# Shaping a nanobody to a charged surface of ribosomal protein bL17

Charged side chains are well solvated in water, and a binder that covers them must offer something in return. That is the problem at this site on bL17, a large ribosomal subunit protein from Chloroflexota. Arginines and glutamates lie among hydrophobic residues on a set of strands, flanked by helices and loops, so a partner has to accommodate both signs of charge as well as nonpolar surface.

The target sequence, which may be one domain of the protein: MRHRVAGKKLNRSSGHRRALFRNLVSAVIYHERIETTEAKARAVRRHVEKLITLAKRGLAAEKEDPARGVHARRLAAARLNRWVTEPDGTRVDLVRKLFDEIAPRYMDRPGGYTRIIKLGPRKGDAAPMAILELVEE

The starting nanobody (VHH): QVQLQESGGGLVQPGGSLRLSCAASGSISSFFLVGWYRQAPGKQRELVAAITSSDNIYYADSVKGRFTISRDNAKNTVYLQMNSLKPEDTAVYYCTALPYKTPRDYWGQGTQVTVSS

Predicted complex (target, then binder):
């Protein structure tokens, strides 16, 4: 008998799920807003907000000890695609963007760095779609 | 900075039509989303129609089949054709443009649409 919901498939989906979240989280860091399914937007939002918190804490801690800033950047790099190549060939370092551009916007905000805007069903498969985006500050 | 100016609102009988226009002071072809929101008195602002950068078009269920969003990138203008208008369509309609990479949304001043006998 084939166990389609058995633990082996759940374990493999955990590794596949981490790769999915890495790509979607990286897209949010790069684009600052994405169009995706409502389910994926909710699942990815937690990871994006944890990354921003990690970067904020690293930025604060490195003022006292530079090694703590390096450590925070290494932890963030484990959760992101490091580089995005733009159409003109320019490479964007997403860890540097997270720490140098994004997290500084939110130093005085305790949380809630993202929001979800429901779009409704797309044509074709009628999947419920949403925007996941960084909030203005 | 991009400025958005709506026009075409007004008073119309139930079953009537209006065409809203939104003129942008800059290019709209590169925005993540251009679209229309509305807000009736005492209610939260709701998405009416949108065109995303993936060329997907979205409509609220309440307007699907009656409203058509379009854009003219050469004129930097977004349109909302509203047919078969109902009293529940009464609201202030806002043009919206959401850029990439800067989570600053651009909103027009709004145009009143009133559907009443």
């Amino acid at each position: 008998m084939r166990h389609r919901v058995a633990g082996k498939k759940l374990n493999r989906s955990s590794g596949h799920r981490r790769a999915l979240f890495r790509n979607l989280v990286s897209a949010v860091i790069y684009h600052e807003r994405i169009e995706t399914t409502e389910a994926k937007a909710r699942a990815v939002r937690r990871h994006v907000e944890k990354l921003i918190t990690l970067a904020k804490r690293g930025l604060a801690a490195e003022k006292e000890d530079p090694a703590r800033g390096v450590h925070a950047r290494r932890l963030a790099a484990a959760r992101l695609n490091r580089w995005v190549t733009e159409p003109d060939g320019t490479r964007v370092d997403l860890v540097r963007k997270l720490f140098d551009e994004i997290a500084p916007r939110y130093m005085d905000r305790p949380g809630g760095y993202t929001r979800i805007i429901k779009l409704g069903p797309r044509k074709g498969d009628a999947a419920p779609m949403a925007i996941l985006e960084l909030v203005e500050e | 900075q991009v400025q958005l100016q709506e026009s075409g609102g007004g008073l119309v009988q139930p079953g009537g039509s209006l065409r809203l226009s939104c003129a942008a002071s800059g290019s709209i072809s590169s925005f993540f989303l251009v679209g229309w929101y509305r807000q009736a008195p005492g209610k939260q602002r709701e998405l009416v129609a949108a065109i995303t950068s993936s060329d997907n078009i979205y409509y609220a269920d309440s307007v699907k089949g009656r409203f058509t969003i379009s854009r003219d990138n050469a004129k930097n203008t977004v349109y909302l054709q509203m047919n078969s208008l109902k009293p529940e369509d009464t609201a202030v309609y806002y043009c919206t443009a959401l850029p990439y990479k800067t989570p600053r949304d651009y909103w027009g001043q709004g145009t009143q649409v009133t559907v009443s006998s």

All structures and binding effects here come from computation, with none measured. Residues are numbered sequentially along each chain, without an antibody numbering scheme.

In the starting model, the binder's CDR2 gathers around target E35, and F32 of CDR1 rests on the neighboring strands. Framework residue L47 meets target L119, while CDR3 runs past target Y30, H31 and R33 to the end of the target chain. Each variant is built on the current lead, the best design so far, and compared with it.

## 1. Y100T

The first variant carries Y100T in CDR3. Predicted verdict: a loss.

The binder's Y100 packs against H31, on a target helix. With threonine there, no reliable binding pose emerges. A short, branched side chain probably cannot replace the broad surface that an aromatic ring offers to histidine. The starting design remains the lead.

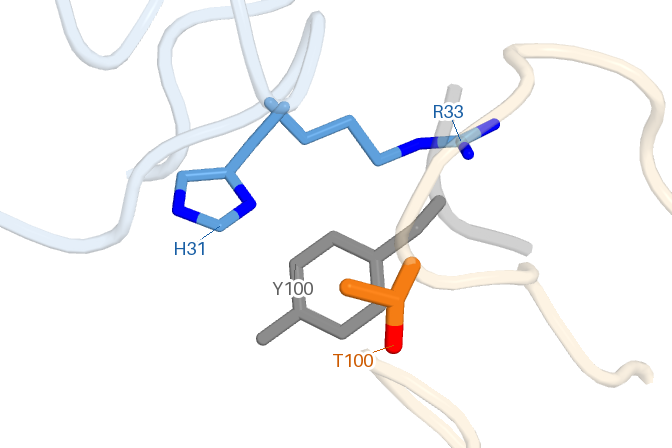
Y100T beside target H31 and R33, with the old side chain in gray, the new one in orange and target residues in blue. The close-ups each come from a single predicted structure, whose polar contacts are dashed; the text follows the consensus of the predictions, so the two can differ.

## 2. T102D

In the calculations, T102D in CDR3 appears to boost binding.

The binder's T102 only grazes target E32. With aspartate, the backbone at position 102 hydrogen-bonds to target R33, as do the backbones of binder P103 and R104, and P103 gains packing against target R105. Since the new bonds come from the main chain, the likely benefit is a loop that settles better around the arginine. T102D is carried forward.

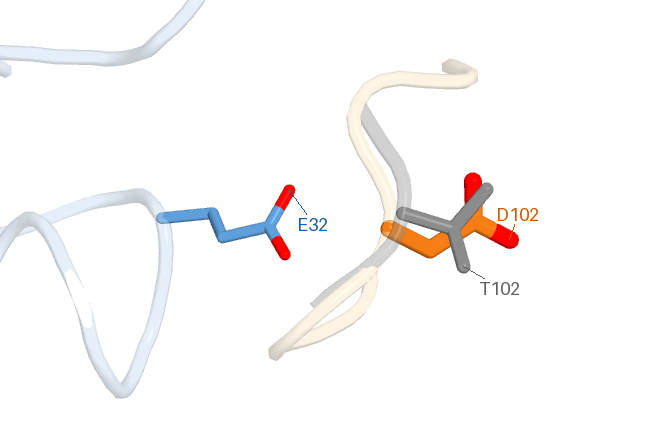
The T102D substitution near target E32.

## 3. K101G

K101G, applied to CDR3 of this lead, yields a much looser predicted binder.

The binder's K101 packs against and hydrogen-bonds to target Y30, forms a salt bridge with target E86, and pairs its backbone with that of target H31. Glycine removes the side chain, and the complex can no longer be modelled with confidence. The lost contacts may matter in this particular loop, which also becomes more flexible and more negative while carrying D102 and D105. The lead keeps its lysine.

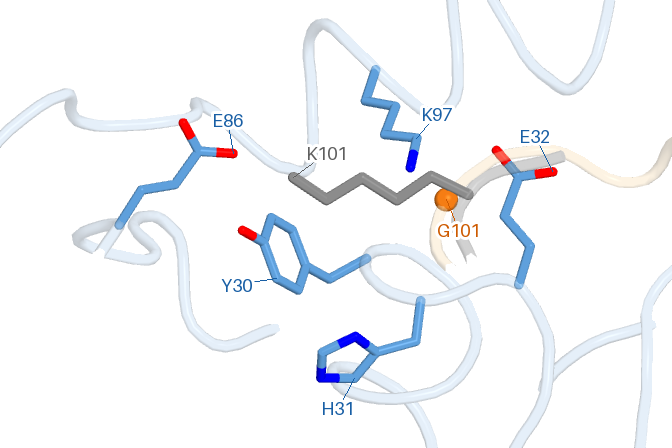
K101G with target Y30, H31, E32, E86 and K97.

## 4. T52N

Looking at T52N in CDR2, the computed verdict is strongly unfavorable.

The binder's T52 both hydrogen-bonds to target E35 and packs against it. Asparagine can also donate hydrogen bonds, yet this variant finds no convincing pose. Its amide extends farther than threonine's hydroxyl and it has no methyl group, which suggests that the glutamate needs a donor of the right reach and shape. T52 stays.

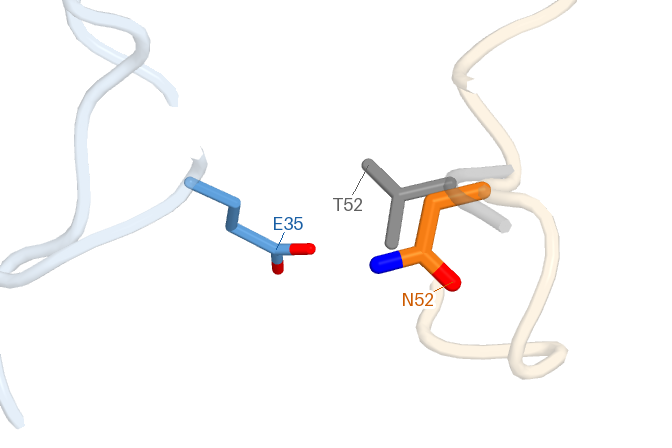
T52N near target E35, with the variant laid onto the earlier design's pose.

## 5. L33Y, K101P and R104L

This variant combines L33Y in CDR1 with K101P and R104L in CDR3. Predicted verdict: a large loss.

In the lead, binder L33 lightly brushes target L119 and I131, and binder K101 engages target Y30, H31 and E86. Binder R104 packs on target E136 and bonds through its backbone to target R33. The variant has no dependable pose.

Each substitution carries a plausible cost: tyrosine adds bulk, proline removes a backbone NH and restricts the loop, and leucine removes a positive charge beside a glutamate. Their effects cannot be separated, and none is kept.

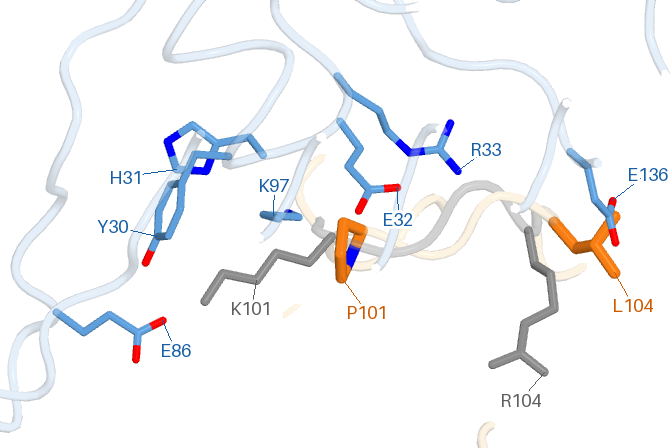
K101P and R104L, laid onto the earlier design's pose, with target Y30, H31, R33, E86 and E136 among the surrounding residues.

## 6. L33I

According to the model, L33I in CDR1 appears to compromise binding severely.

The binder's L33 makes only glancing contact with target L119 and I131, yet its isomer leaves the complex without a credible pose. Those contacts do not explain so large an effect. Isoleucine branches closer to the backbone and might disturb how CDR1 sits. Leucine is retained.

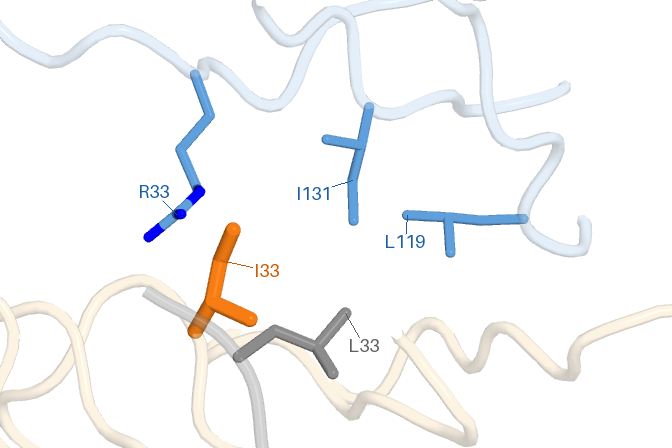
L33I alongside target R33, L119 and I131.

## 7. F32N

Introducing F32N into CDR1 gives a far weaker binder in the prediction.

The binder's F32 lies against target R33, I34, E35 and I131. With asparagine, the binder cannot be placed reliably. Despite its charged residues, this patch offers considerable hydrocarbon surface, from the isoleucines and the stems of the arginine and glutamate. A small polar amide is probably a poor cover for it. The lead is unchanged.

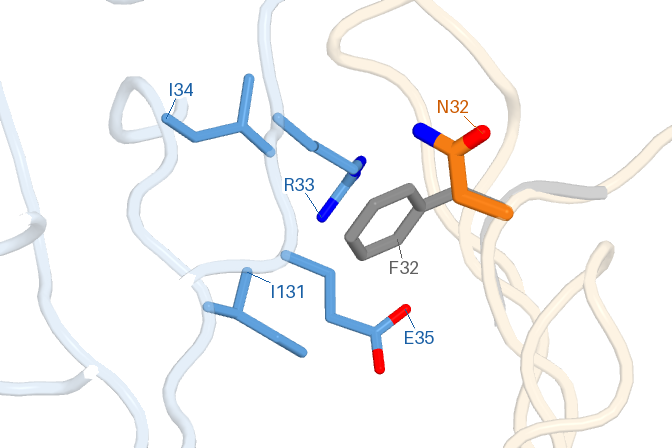
F32N laid onto the earlier design's pose, facing target R33, I34, E35 and I131.

## 8. K101G, D102T and D105S

For K101G, D102T and D105S together in CDR3, the predicted binding verdict is strongly favorable.

Binder G101 gives up the lysine's contacts with target Y30 and E86 but keeps the backbone pairing with target H31. Position 102 returns to threonine and retains its backbone bond to target R33. Binder D105 has a salt bridge to target R33 but also lies near the like charge of target E133. Serine loses both interactions and only skims target R33 and E136. Binder P103 also gains packing on target V135.

K101G alone is heavily penalized in variant 3, so its effect depends on its neighbors. One possible reading is that the lysine becomes dispensable once the loop sheds its aspartates, which also relieves repulsion from target E133. No single substitution can take the credit, and all three enter the new lead.

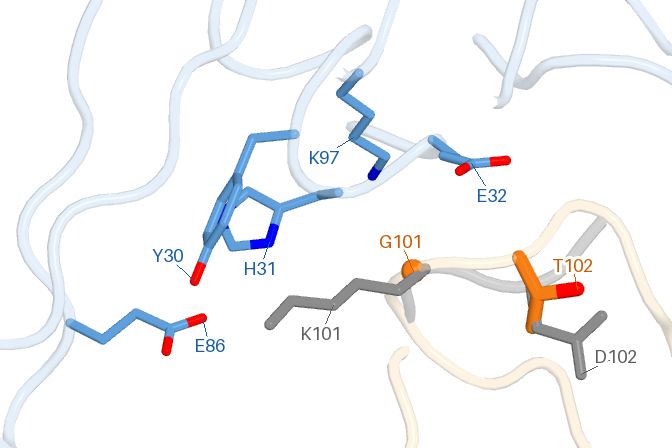
K101G and D102T with target Y30, H31, E32, E86 and K97.

## 9. F32R, T52N and P103H

Here F32R in CDR1 joins T52N in CDR2 and P103H in CDR3. Computed verdict: a heavy loss.

The binder adopts a different pose. Its R32 trades phenylalanine's packing for a salt bridge and a hydrogen bond to the backbone of target E35. Its N52 loses threonine's bond to E35 and scarcely reaches that residue or target L119. Binder P103 bonds through its backbone to target R33 and packs on target R105, L134, V135 and E136, whereas H103 lies against target A27, H31 and I34.

The new salt bridge apparently fails to repay the contacts surrendered. T52N is already costly alone in an earlier lead, but blame cannot be apportioned here. The variant is dropped.

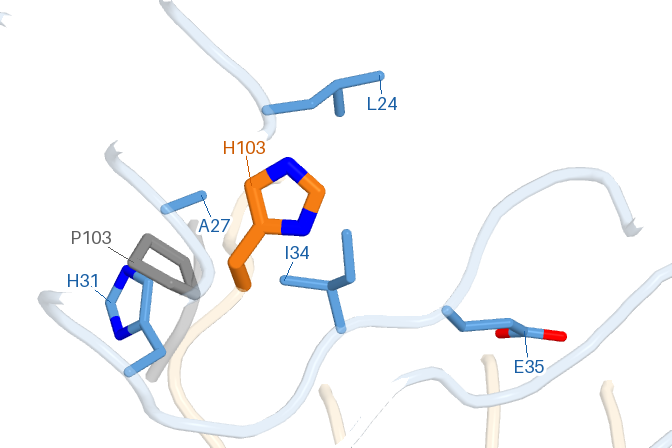
P103H with target L24, A27, H31, I34 and E35, the old binder laid onto the new pose.

## 10. F32Y

In silico, F32Y in CDR1 appears to weaken binding sharply.

Tyrosine preserves the ring that the binder presses against target R33, I34, E35 and I131, adding only a hydroxyl. Even so, no trustworthy pose results. The patch may lack room for the extra length, or the hydroxyl may be buried without a partner. The lead keeps F32.

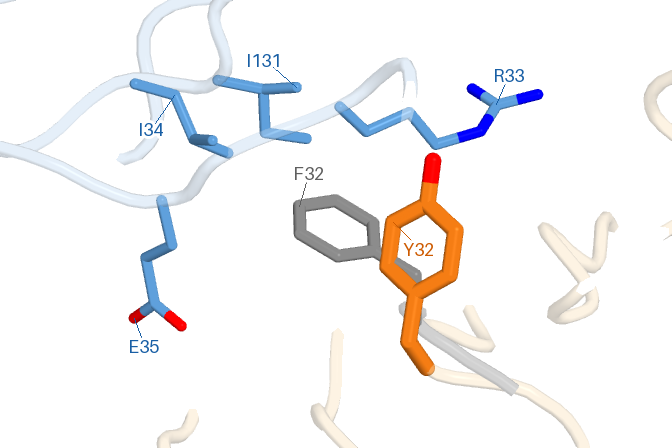
F32Y laid onto the earlier design's pose, with target R33, I34, E35 and I131.

## 11. T102G

T102G in CDR3 yields a binder predicted to hold the target more loosely.

The backbone bond from binder position 102 to target R33 survives, and binder Y58 even gains packing on target P121. However, binder P103 loses its contact with target R105. Glycine next to G101 probably makes the loop too pliable to hold the proline in place. Threonine stays.

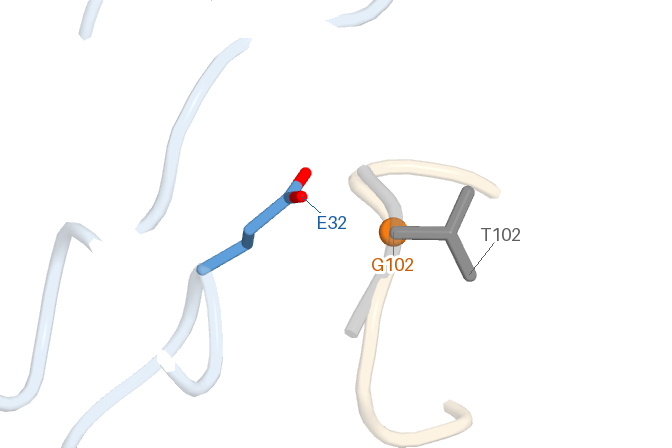
The T102G substitution near target E32.

## 12. F32W, S54I and L98I

With F32W in CDR1, S54I in CDR2 and L98I in CDR3, the modelled verdict is very unfavorable.

In the current lead, binder F32 covers the patch around target I34 and I131, S54 hydrogen-bonds to target E35, and L98 packs on target R33. The variant's placement is unresolved. Tryptophan may crowd the patch, isoleucine at 54 cannot supply a side-chain hydrogen bond, and isoleucine at 98 alters the shape presented to the arginine. Any of these could contribute, and all are discarded.

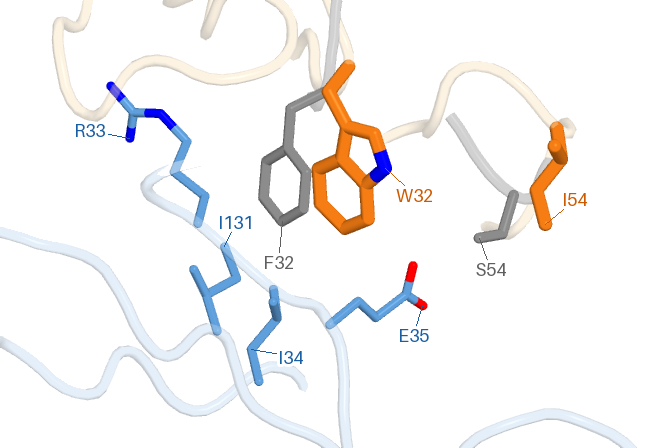
F32W and S54I laid onto the earlier design's pose, near target R33, I34, E35 and I131.

## 13. F32L, S54Y and P103H

This variant brings together F32L in CDR1, S54Y in CDR2 and P103H in CDR3. Predicted verdict: a steep loss.

No well-defined complex emerges. The substitutions affect binder F32's packing on the target strands, S54's bond to target E35, and P103's fit against target R105 and L134 through E136. Tyrosine puts its hydroxyl much farther out than serine does, and histidine lacks proline's backbone constraint, but this result cannot judge any one substitution. The lead stands.

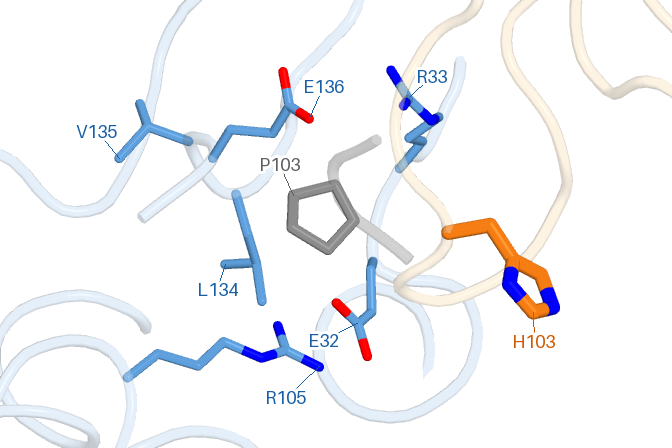
P103H laid onto the earlier design's pose, with target R33, R105, L134, V135 and E136 among its neighbors.

## 14. N56P

Going by the prediction, N56P in CDR2 appears to impair binding greatly.

The binder's N56 is another hydrogen-bond partner of target E35, and the proline variant does not settle into a reliable pose. Proline has no donor to offer the carboxylate, and its ring may also bend the loop that positions binder T52, S54 and Y58. N56 is kept.

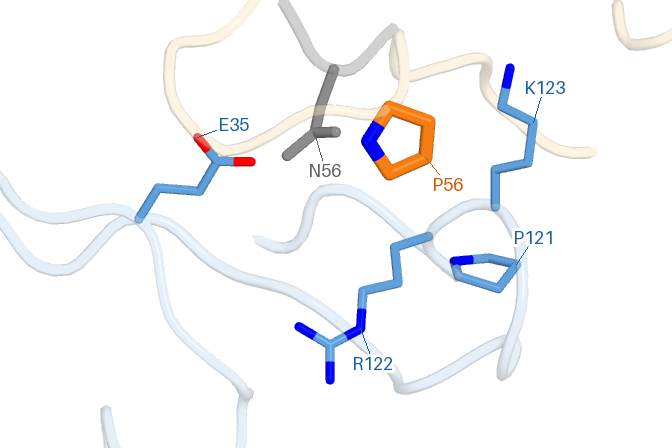
N56P laid onto the earlier design's pose, near target E35, P121, R122 and K123.

## 15. S105T

S105T, applied to CDR3, yields a binder about equal to the current lead in predicted affinity.

Binder S105 is only in slight contact with target R33 and E136, while T105 forms a backbone hydrogen bond to E136. The added bond brings no clear gain, perhaps because it merely replaces one to water. Either small, neutral side chain seems acceptable, and the lead retains serine.

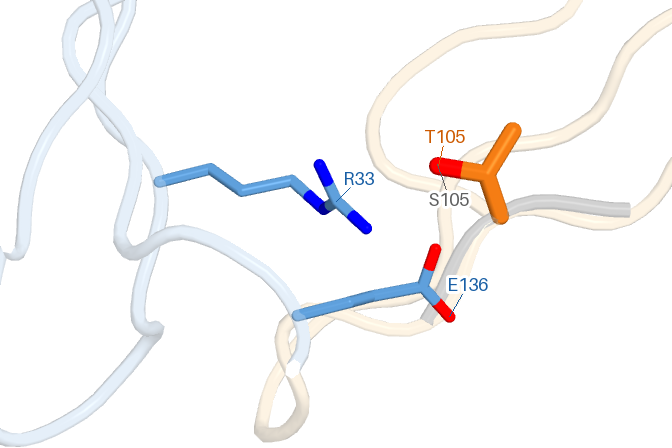
S105T with target R33 and E136.

## 16. F32L

Looking at F32L alone in CDR1, the predicted verdict is favorable.

Binder L32 keeps the packing on target R33, I34 and I131 and relinquishes that on target E35. Meanwhile binder L33 now packs on target I131, and binder Y58 extends its contact to target G120 and P121. A smaller hydrophobic side chain seems to let the neighboring residues seat more closely.

This fits the predicted losses with polar asparagine and longer tyrosine. It also suggests that the trouble in variant 13 lies with S54Y, P103H or the combination. F32L joins the lead.

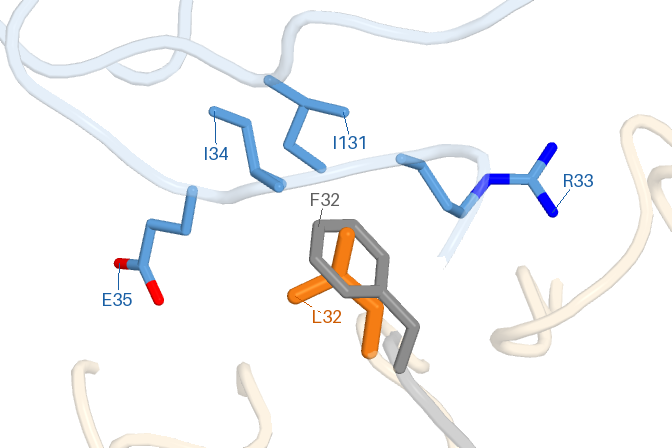
F32L against target R33, I34, E35 and I131.

## 17. L98I

This variant carries L98I in CDR3. Computed verdict: a large loss.

Binder I98 still packs on target R33, as leucine does, but contacts disappear elsewhere. Binder L32 loses target I34, and binder P103 loses target L134 and V135. Branching near the backbone probably shifts the base of CDR3 and unseats other parts of the interface. L98 stays.

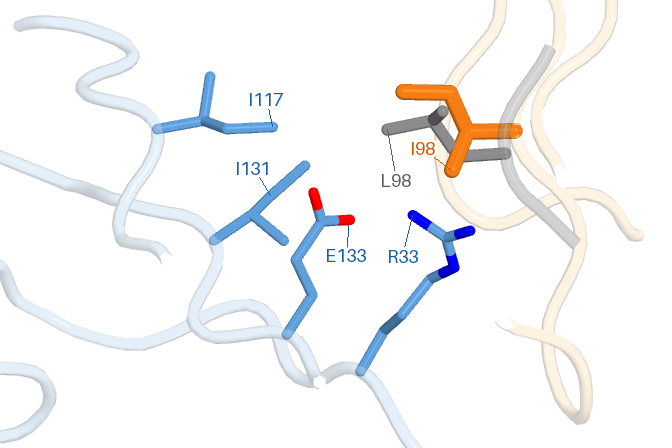
L98I with target R33, I117, I131 and E133.

## The best design and what bL17 asks of a binder

The best design is variant 16, which differs from the start by F32L, K101G and D105S. It is predicted to bind far better than the starting nanobody, with a confidently modelled interface.

Its sequence: QVQLQESGGGLVQPGGSLRLSCAASGSISSFLLVGWYRQAPGKQRELVAAITSSDNIYYADSVKGRFTISRDNAKNTVYLQMNSLKPEDTAVYYCTALPYGTPRSYWGQGTQVTVSS

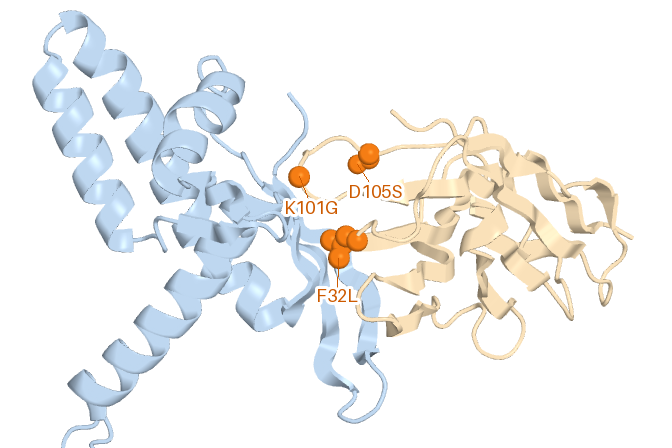
The whole final complex, with the target in pale blue, the binder in pale orange and the side chains that differ from the start as orange spheres.

The predictions favor an interface organized around target E35 and R33. The glutamate takes neutral hydrogen-bond donors from binder T52, S54, N56 and Y58, with Y58 also covering target L119 through R122 and M129. The arginine is held by the binder's backbone at P99, T102, P103 and R104, by S105, and by packing from L32 and L98.

Around these, the models prefer a compact hydrophobic residue at binder position 32, leucine over isoleucine at 33 and 98, and tyrosine at 100 against target H31. Binder P103 fits against target R105 and L134 through E136, though it is never changed on its own. Position 105 suits a small, neutral side chain, and glycine at 101 is favored only in company with T102 and S105.

The predictions argue against polar or larger side chains at binder position 32, glycine at 102 beside G101, and disturbing the donors around target E35. On this charged surface, they favor close fit and backbone hydrogen bonds over the accumulation of salt bridges.